Walking through swaps in a nanobody against an HTH LytTR-type domain

The target is an HTH LytTR-type domain-containing protein from Spirosomataceae, and the binder is a nanobody; residues are numbered sequentially along each chain.

Target sequence: MKTTPNFSKLHVPVKIGSRMKVFPNQILMLKADQNYTHVFLKNGSKILSSTTMGTIEKRLEGNDFFRVNRSTVINTRHIIKTGTKNLEIQTTKTDKPVLVKISRRRTKPFLAFTNLNN

Starting nanobody sequence: QVQLQESGGGLVQAGGSLRLSCAASGRTFNILTMGWFRQAPGKEREFVAAINRINGDTYDADSVKGRFAISRDNAKNTVYLQMNSLKPEDTAVYYCAATDSARGIGRAESYAYWGQGTQVTVSS

Structure prediction before any mutation:
């Protein structure tokens, strides 16, 4: 019996700026700032990239990232608590989790996304 | 506001297999972790296995590692516990549990919702 027909992209670094690549599991979330993107990393670092959030989001396809509203993409592997209209994301820099809201238009897509990750 | 219903328990000979199911209903959007605990007579409720419904990560107690496997079907709001190579020591009431958190998944007090339990009896 063959063991694996599926792909894993967990160890392929993704370009998040002109000279910077990171492994997807090191990214907590992306926040848009006009045409710039704040990339929040697991180690507590925050990188400001001149690459748009939409472009970085496309590069992260297949890595369990989900856009929760027009300005925020989260790594769903780092969700530590779920609420009615919000999520909490683990940060390693402080004990305080980051609260992220899911916009009304993104709630149904989020439910569909979690079913697809089965 | 979340209801959990277990099924699949019963009597089985040692070395046999069973598959438990737990169906969740109600406001299941808030459920991040679903899992199984068991309680044998005269013993405390102990953790068996859990799964993160969003990322699919699974967690097993050492006592069942390699013999039990937890899985999910999010479209049905259901988790399964496949129990193989069953031993008389696995005899217990098995409870499905659910919570909105990924913290403390091995502790019963971390779970807000509980099923009624299903009896598993493993005979020699």
């Amino acid at each position: 019996m063959k063991t694996t027909p599926n792909f894993s992209k967990l160890h392929v670094p993704v370009k998040i700026g002109s000279r910077m690549k990171v492994f997807p599991n090191q990214i907590l979330m992306l926040k848009a700032d006009q045409n710039y993107t704040h990339v929040f990393l697991k180690n507590g670092s925050k990188i400001l990239s001149s690459t748009t959030m939409g472009t970085i989001e496309k590069r992260l396809e297949g890595n369990d990232f989900f856009r929760v509203n027009r300005s925020t993409v989260i790594n769903t592997r780092h969700i530590i608590k779920t609420g009615t209209k919000n999520l909490e994301i683990q940060t390693t820099k402080t004990d305080k989790p980051v609260l992220v809201k899911i916009s009304r238009r993104r709630t149904k897509p989020f439910l569909a996304f979690t079913n697809l990750n089965n | 506001q979340v209801q959990l219903q277990e099924s699949g328990g019963g009597l089985v000979q040692a070395g046999g297999s069973l598959r438990l199911s737990c169906a969740a209903s109600g406001r299941t959007f808030n459920i991040l972790t679903m899992g199984w605990f068991r309680q044998a007579p005269g013993k405390e409720r102990e953790f068996v296995a859990a799964i993160n419904r969003i990322n699919g990560d699974t967690y097993d107690a050492d006592s069942v590692k390699g013999r039990f496997a937890i899985s999910r079907d999010n479209a049905k709001n259901t988790v399964y516990l496949q129990m193989n190579s069953l031993k008389p020591e696995d005899t217990a009431v098995y409870y499905c549990a659910a919570t909105d958190s990924a913290r403390g998944i091995g502790r019963a007090e971390s779970y807000a919702y509980w099923g009624q339990g299903t009896q598993v009896t493993v005979s020699s």

Every structure and every outcome below is computed, judged from modelled complexes and not measured in a laboratory.

The first variant carries two swaps in CDR1, arginine 27 to histidine and phenylalanine 29 to isoleucine. The result is a large predicted loss, so the starting design remains the incumbent. In that design, the binder's Phe29 rests against the target's Thr84, Phe110 and Leu111, while Arg27 only grazes Thr84. With both swaps in place the model no longer settles on a reliable way of docking, so no new contacts can be read. Isoleucine offers less surface than phenylalanine, which may matter here, but the pair was tested together and neither swap can be blamed alone.

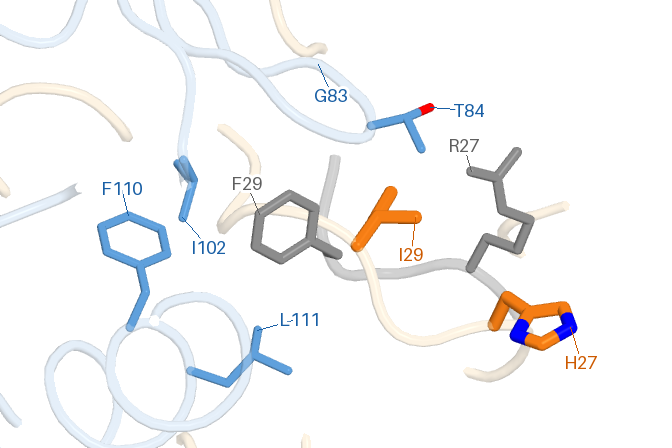
Arginine 27 to histidine and phenylalanine 29 to isoleucine, laid onto the earlier pose near the target's Thr84, Phe110 and Leu111, with old side chains gray, new ones orange and the target blue. Each close-up shows one of several predicted models, with close polar atoms joined by dashes; some don't hold up in repeat predictions, and the text doesn't count them.

The next variant changes serine 101 to isoleucine, in CDR3. It too brings a large predicted loss, and the incumbent stays. Ser101 makes only light contact with the target's Ile80 and Lys81, yet replacing it leaves the model without a dependable pose. A plausible reason is that a greasy side chain is a poor neighbor for the charged Lys81.

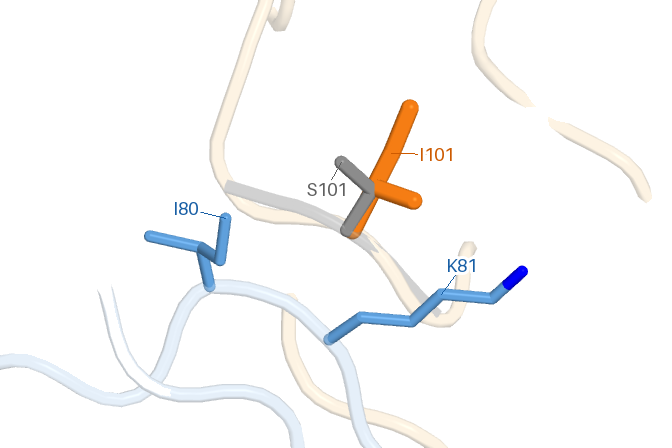
Serine 101 to isoleucine, beside the target's Ile80 and Lys81.

Next door in CDR3, aspartate 100 to asparagine is tried. This is a predicted gain, and the variant becomes the incumbent. Asp100 lies against the target's Lys81 and pairs backbone to backbone with Thr82. Asn100 keeps both contacts, and its side chain adds a hydrogen bond to the backbone of Thr82. The swap gives up a negative charge close to a lysine, but the added hydrogen bond probably more than makes up for it.

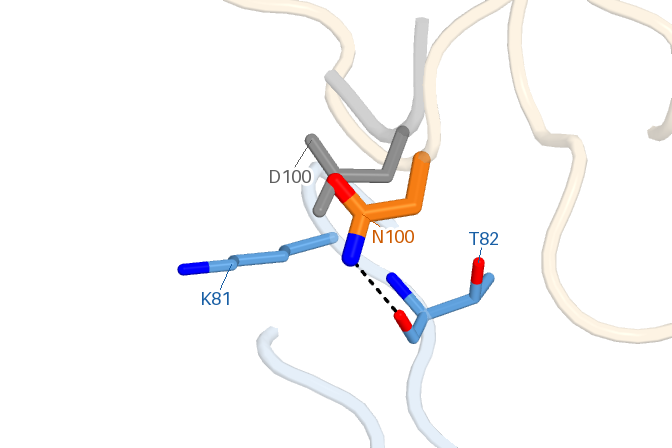
Aspartate 100 to asparagine, with the target's Lys81 and Thr82.

In CDR2, isoleucine 54 to tryptophan follows, made on the Asn100 design. The outcome is a large predicted loss, and the incumbent holds. Ile54 nestles among the target's Ile79, Phe110 and Thr114; with Trp54, no trustworthy docking emerges. Tryptophan is also greasy, so the likelier problem is its size.

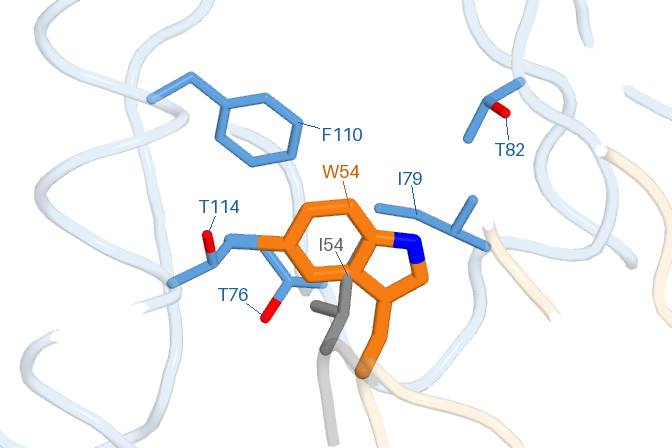
Isoleucine 54 to tryptophan, among the target's Ile79, Phe110 and Thr114.

Position 100 is then revisited with asparagine 100 to leucine. The variant suffers a large predicted loss and is set aside. Leu100 retains the backbone pairing with the target's Thr82, but the contact with Lys81 and the side-chain hydrogen bond to Thr82's backbone both vanish. Leucine's side chain cannot form hydrogen bonds, which probably accounts for part of the damage.

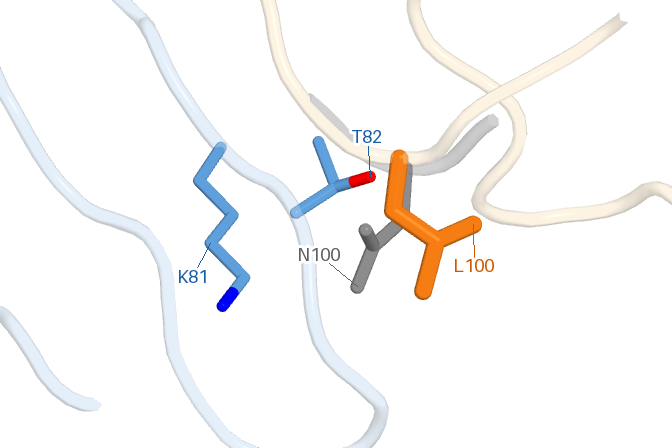
Asparagine 100 to leucine, with the target's Lys81 and Thr82.

Another double variant combines leucine 32 to isoleucine in CDR1 with aspartate 57 to threonine in CDR2. It shows a large predicted loss, leaving the incumbent in place. Leu32 sits against the target's Ile79, Ile80 and Thr82, and Asp57 forms a salt bridge with the target's Arg77. Neither contact can be traced in the variant, whose pose is unreliable. Threonine has no charge to offer Arg77, a likely handicap, although the test does not separate that from the change at 32.

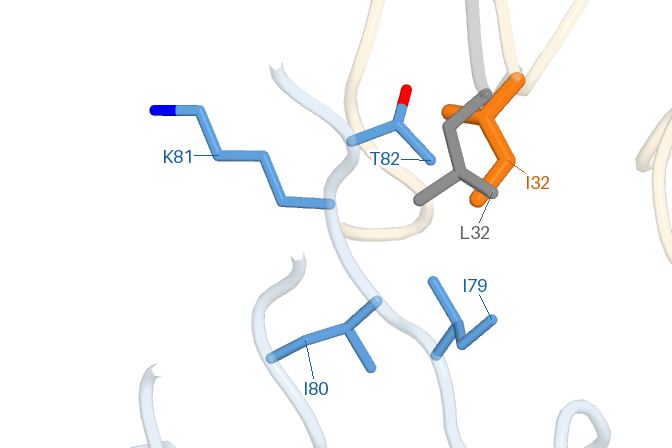
Leucine 32 to isoleucine, near the target's Ile79, Ile80 and Thr82.

Asparagine 55 to alanine, also in CDR2, comes next. There is no real predicted change, and the incumbent is kept. Asn55 touches the target's Arg77 and its side chain hydrogen-bonds to that residue's backbone. Ala55 still touches Arg77, and now the binder's own backbone hydrogen-bonds to it. Elsewhere, Ile54 trades its contact with Ile79 for one with Thr76, and Asn74, in the framework, drops a hydrogen bond to the backbone of Thr114. The replacement bond to Arg77 may be what keeps the balance nearly even.

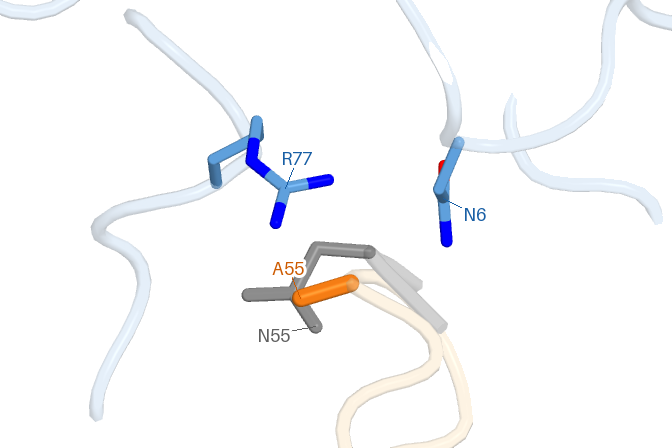
Asparagine 55 to alanine, near the target's Arg77.

The following variant pairs arginine 27 to leucine with isoleucine 54 to asparagine. Together they give a large predicted loss, and the incumbent stands. Leu27 finds no lasting contact with the target. Asn54's side chain hydrogen-bonds to the backbone of Thr76, but the contacts with Ile79, Phe110 and Thr114 are gone. Around them, Asn74 gains a hydrogen bond to the backbone of Asn117 and Arg103 a salt bridge with Glu88, while Leu32 loses Ile79 and Thr82 and Asn55 loses its side-chain bond to Arg77's backbone. A polar side chain probably suits the greasy surroundings of position 54 poorly, though the swap at 27 clouds the reading.

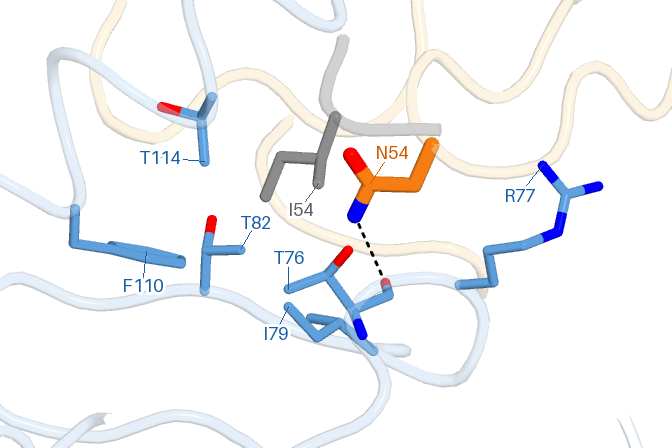
Isoleucine 54 to asparagine, with the target's Thr76, Ile79, Phe110 and Thr114.

Asparagine 30 to tyrosine in CDR1 is tested with arginine 53 to serine in CDR2. This pair yields a predicted loss, clear but not among the large ones, and is not carried forward. Tyr30 keeps its backbone hydrogen bond to the target's Thr82 and its contact with Gly83, and adds contact and a hydrogen bond with Thr84. Residue 53 merely skims Thr114 before and after. Against those local additions, Leu32 loses Thr82 and Asn55 loses its side-chain bond to Arg77's backbone. These contacts alone do not settle why the balance is negative.

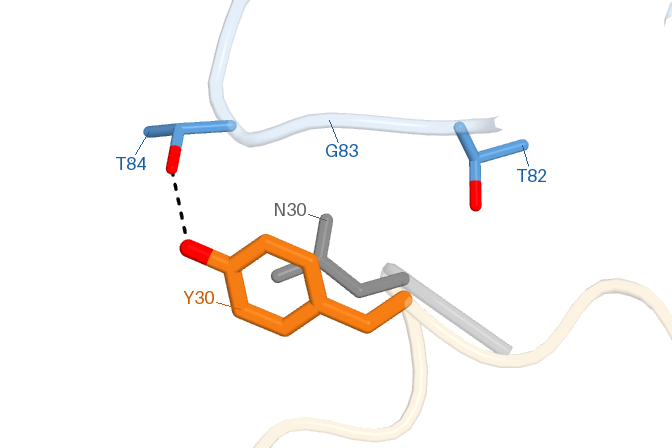
Asparagine 30 to tyrosine, near the target's Thr82, Gly83 and Thr84.

Position 30 returns in a variant that joins asparagine 30 to leucine with alanine 102 to tryptophan in CDR3. The outcome is a predicted gain, and this double variant is the new incumbent. Leu30 gives up the backbone hydrogen bond to Thr82 and the contact with Gly83, now just brushing Thr82 and Thr84. Trp102 keeps Ala102's backbone pairing and contact with the target's Ile80. Nearby, Asn52 gains a side-chain hydrogen bond to the backbone of Ile79 and Ser101 comes to rest on Lys81, while Arg103 ends up uncomfortably near that same positive charge and Leu32 loses Ile79. Tryptophan's large aromatic surface could favor the greasy Ile80, but the gain belongs to the pair.

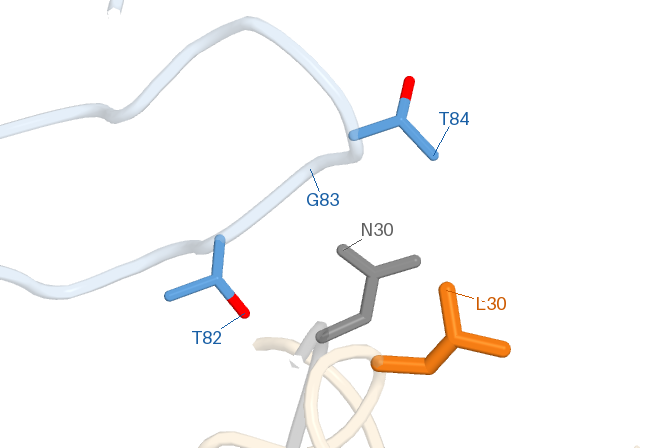
Asparagine 30 to leucine, near the target's Thr82, Gly83 and Thr84.

On this new background, asparagine 55 to phenylalanine is tried. It causes a large predicted loss, and the incumbent survives. Asn55 contacts Arg77 and hydrogen-bonds to it through both backbone and side chain; with Phe55 the docking becomes too uncertain to interpret. Since alanine was tolerated here in the earlier background, bulk seems a likelier culprit than the missing side-chain bond.

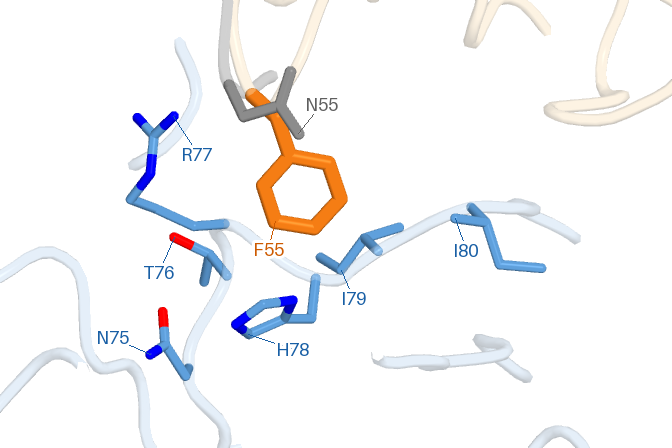
Asparagine 55 to phenylalanine, laid onto the earlier pose near the target's Arg77.

Asparagine 52 to phenylalanine, also in CDR2, is next. Again the loss is large by prediction, and nothing is carried forward. Asn52's side chain hydrogen-bonds to the backbone of the target's Ile79, a bond phenylalanine's side chain cannot make. That is a reasonable explanation, although the variant's pose is too unsure to show what replaces it.

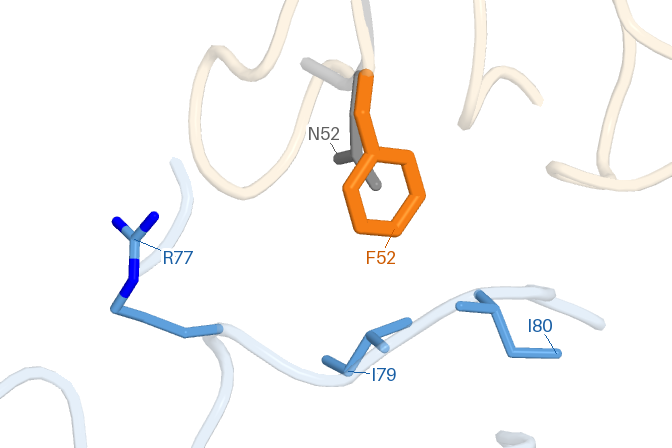
Asparagine 52 to phenylalanine, laid onto the earlier pose near the target's Ile79.

A further double variant has leucine 32 to aspartate and aspartate 57 to asparagine. It takes a large predicted loss, so the incumbent is unchanged. Leu32's contacts with Ile80 and Thr82 and Asp57's salt bridge with Arg77 give way to an unsettled pose. The swaps put a charge in a largely greasy spot and remove one facing an arginine; either could hurt, and the test cannot say which does.

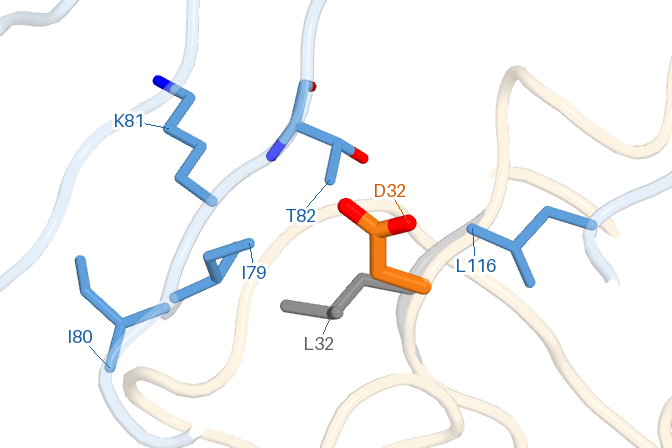
Leucine 32 to aspartate, laid onto the earlier pose near the target's Ile80 and Thr82.

Leucine 32 to tyrosine then tests that position alone. The predicted loss is large, and the incumbent remains. The contacts with Ile80 and Thr82 can no longer be placed with any confidence. Tyrosine is bulkier and more polar than leucine, and either trait may be unwelcome.

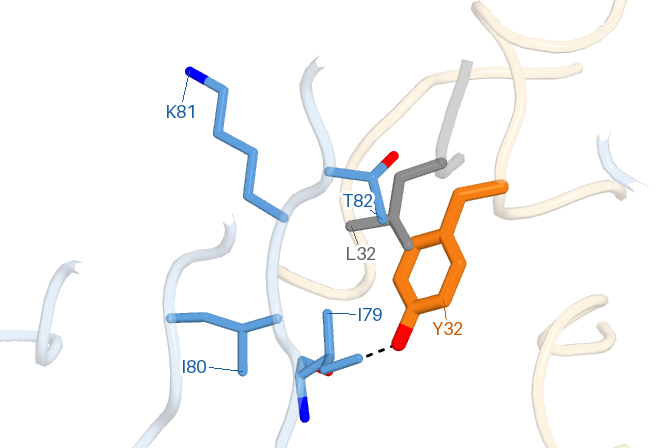
Leucine 32 to tyrosine, near the target's Ile80 and Thr82.

Serine 101 to glutamine goes back to CDR3. There is essentially no predicted change, and the incumbent is retained. Gln101 lies on Lys81 just as Ser101 does. The whole pose moves somewhat: Leu32 regains Ile79, while Arg53 and Ile54 let go of Leu116. A polar side chain appears acceptable beside the lysine.

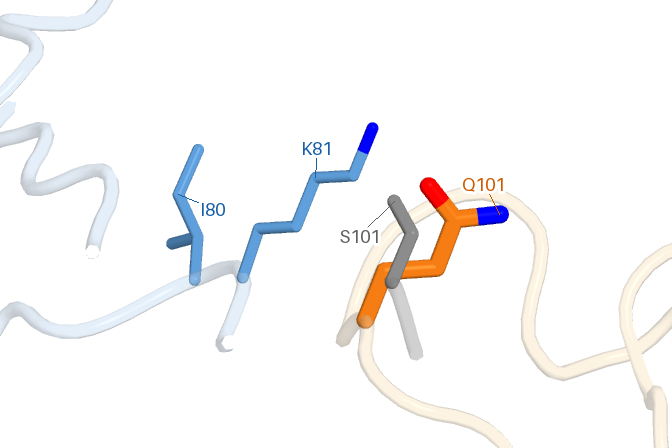
Serine 101 to glutamine, with the target's Ile80 and Lys81.

Phenylalanine 29 to serine revisits CDR1, this time as a single swap. It gives a predicted gain and becomes the incumbent. Phe29 touches Thr84 and Leu111; Ser29 keeps only Leu111. Its neighbor Leu30, however, gains a backbone hydrogen bond to Thr82 and contacts with Gly83 and Thr84, while Asn74 loses its hydrogen bond to the backbone of Thr114. Perhaps the smaller serine leaves Leu30 room to sit closer.

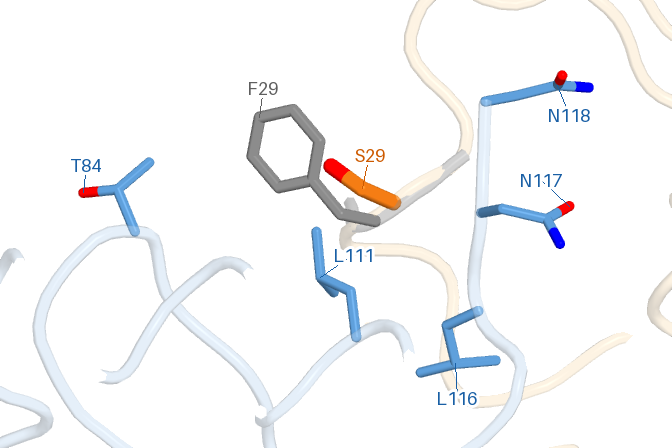
Phenylalanine 29 to serine, near the target's Thr84 and Leu111.

That variant is the overall best, with a large predicted gain over the starting design. It combines serine 29, leucine 30, asparagine 100 and tryptophan 102.

Best nanobody sequence: QVQLQESGGGLVQAGGSLRLSCAASGRTSLILTMGWFRQAPGKEREFVAAINRINGDTYDADSVKGRFAISRDNAKNTVYLQMNSLKPEDTAVYYCAATNSWRGIGRAESYAYWGQGTQVTVSS

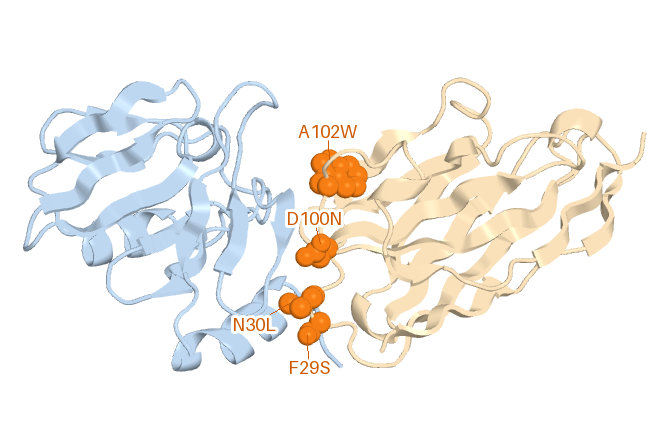
The whole complex, with the target pale blue, the nanobody pale orange and the side chains that differ from the start shown as orange spheres.

What does this target want from a binder? The predictions favor a medium-sized greasy side chain at position 54, against Thr76, Ile79, Thr114 and Leu116; tryptophan fails there, and asparagine fails in a paired test. Leucine is favored at 32, against Ile80 and Thr82, since every replacement tried loses heavily, though only tyrosine was tested alone. At 100, the best choice is asparagine, whose side chain reaches Thr82's backbone; leucine is to be avoided. Position 101, beside Lys81, accepts small or polar side chains but not isoleucine. At 52, asparagine's hydrogen bond to Ile79's backbone looks worth keeping, and at 55 a small side chain by Arg77 is safer than a bulky ring. Aspartate 57 is sensibly kept for its salt bridge with Arg77, though it was never tested on its own. Leucine 30 and tryptophan 102 are favored as a pair, with their shares unknown, and serine 29 works well alongside them. The broader lesson is to match greasy with greasy, keep polar side chains where they can reach the target's backbone, and be wary of bulk in CDR2.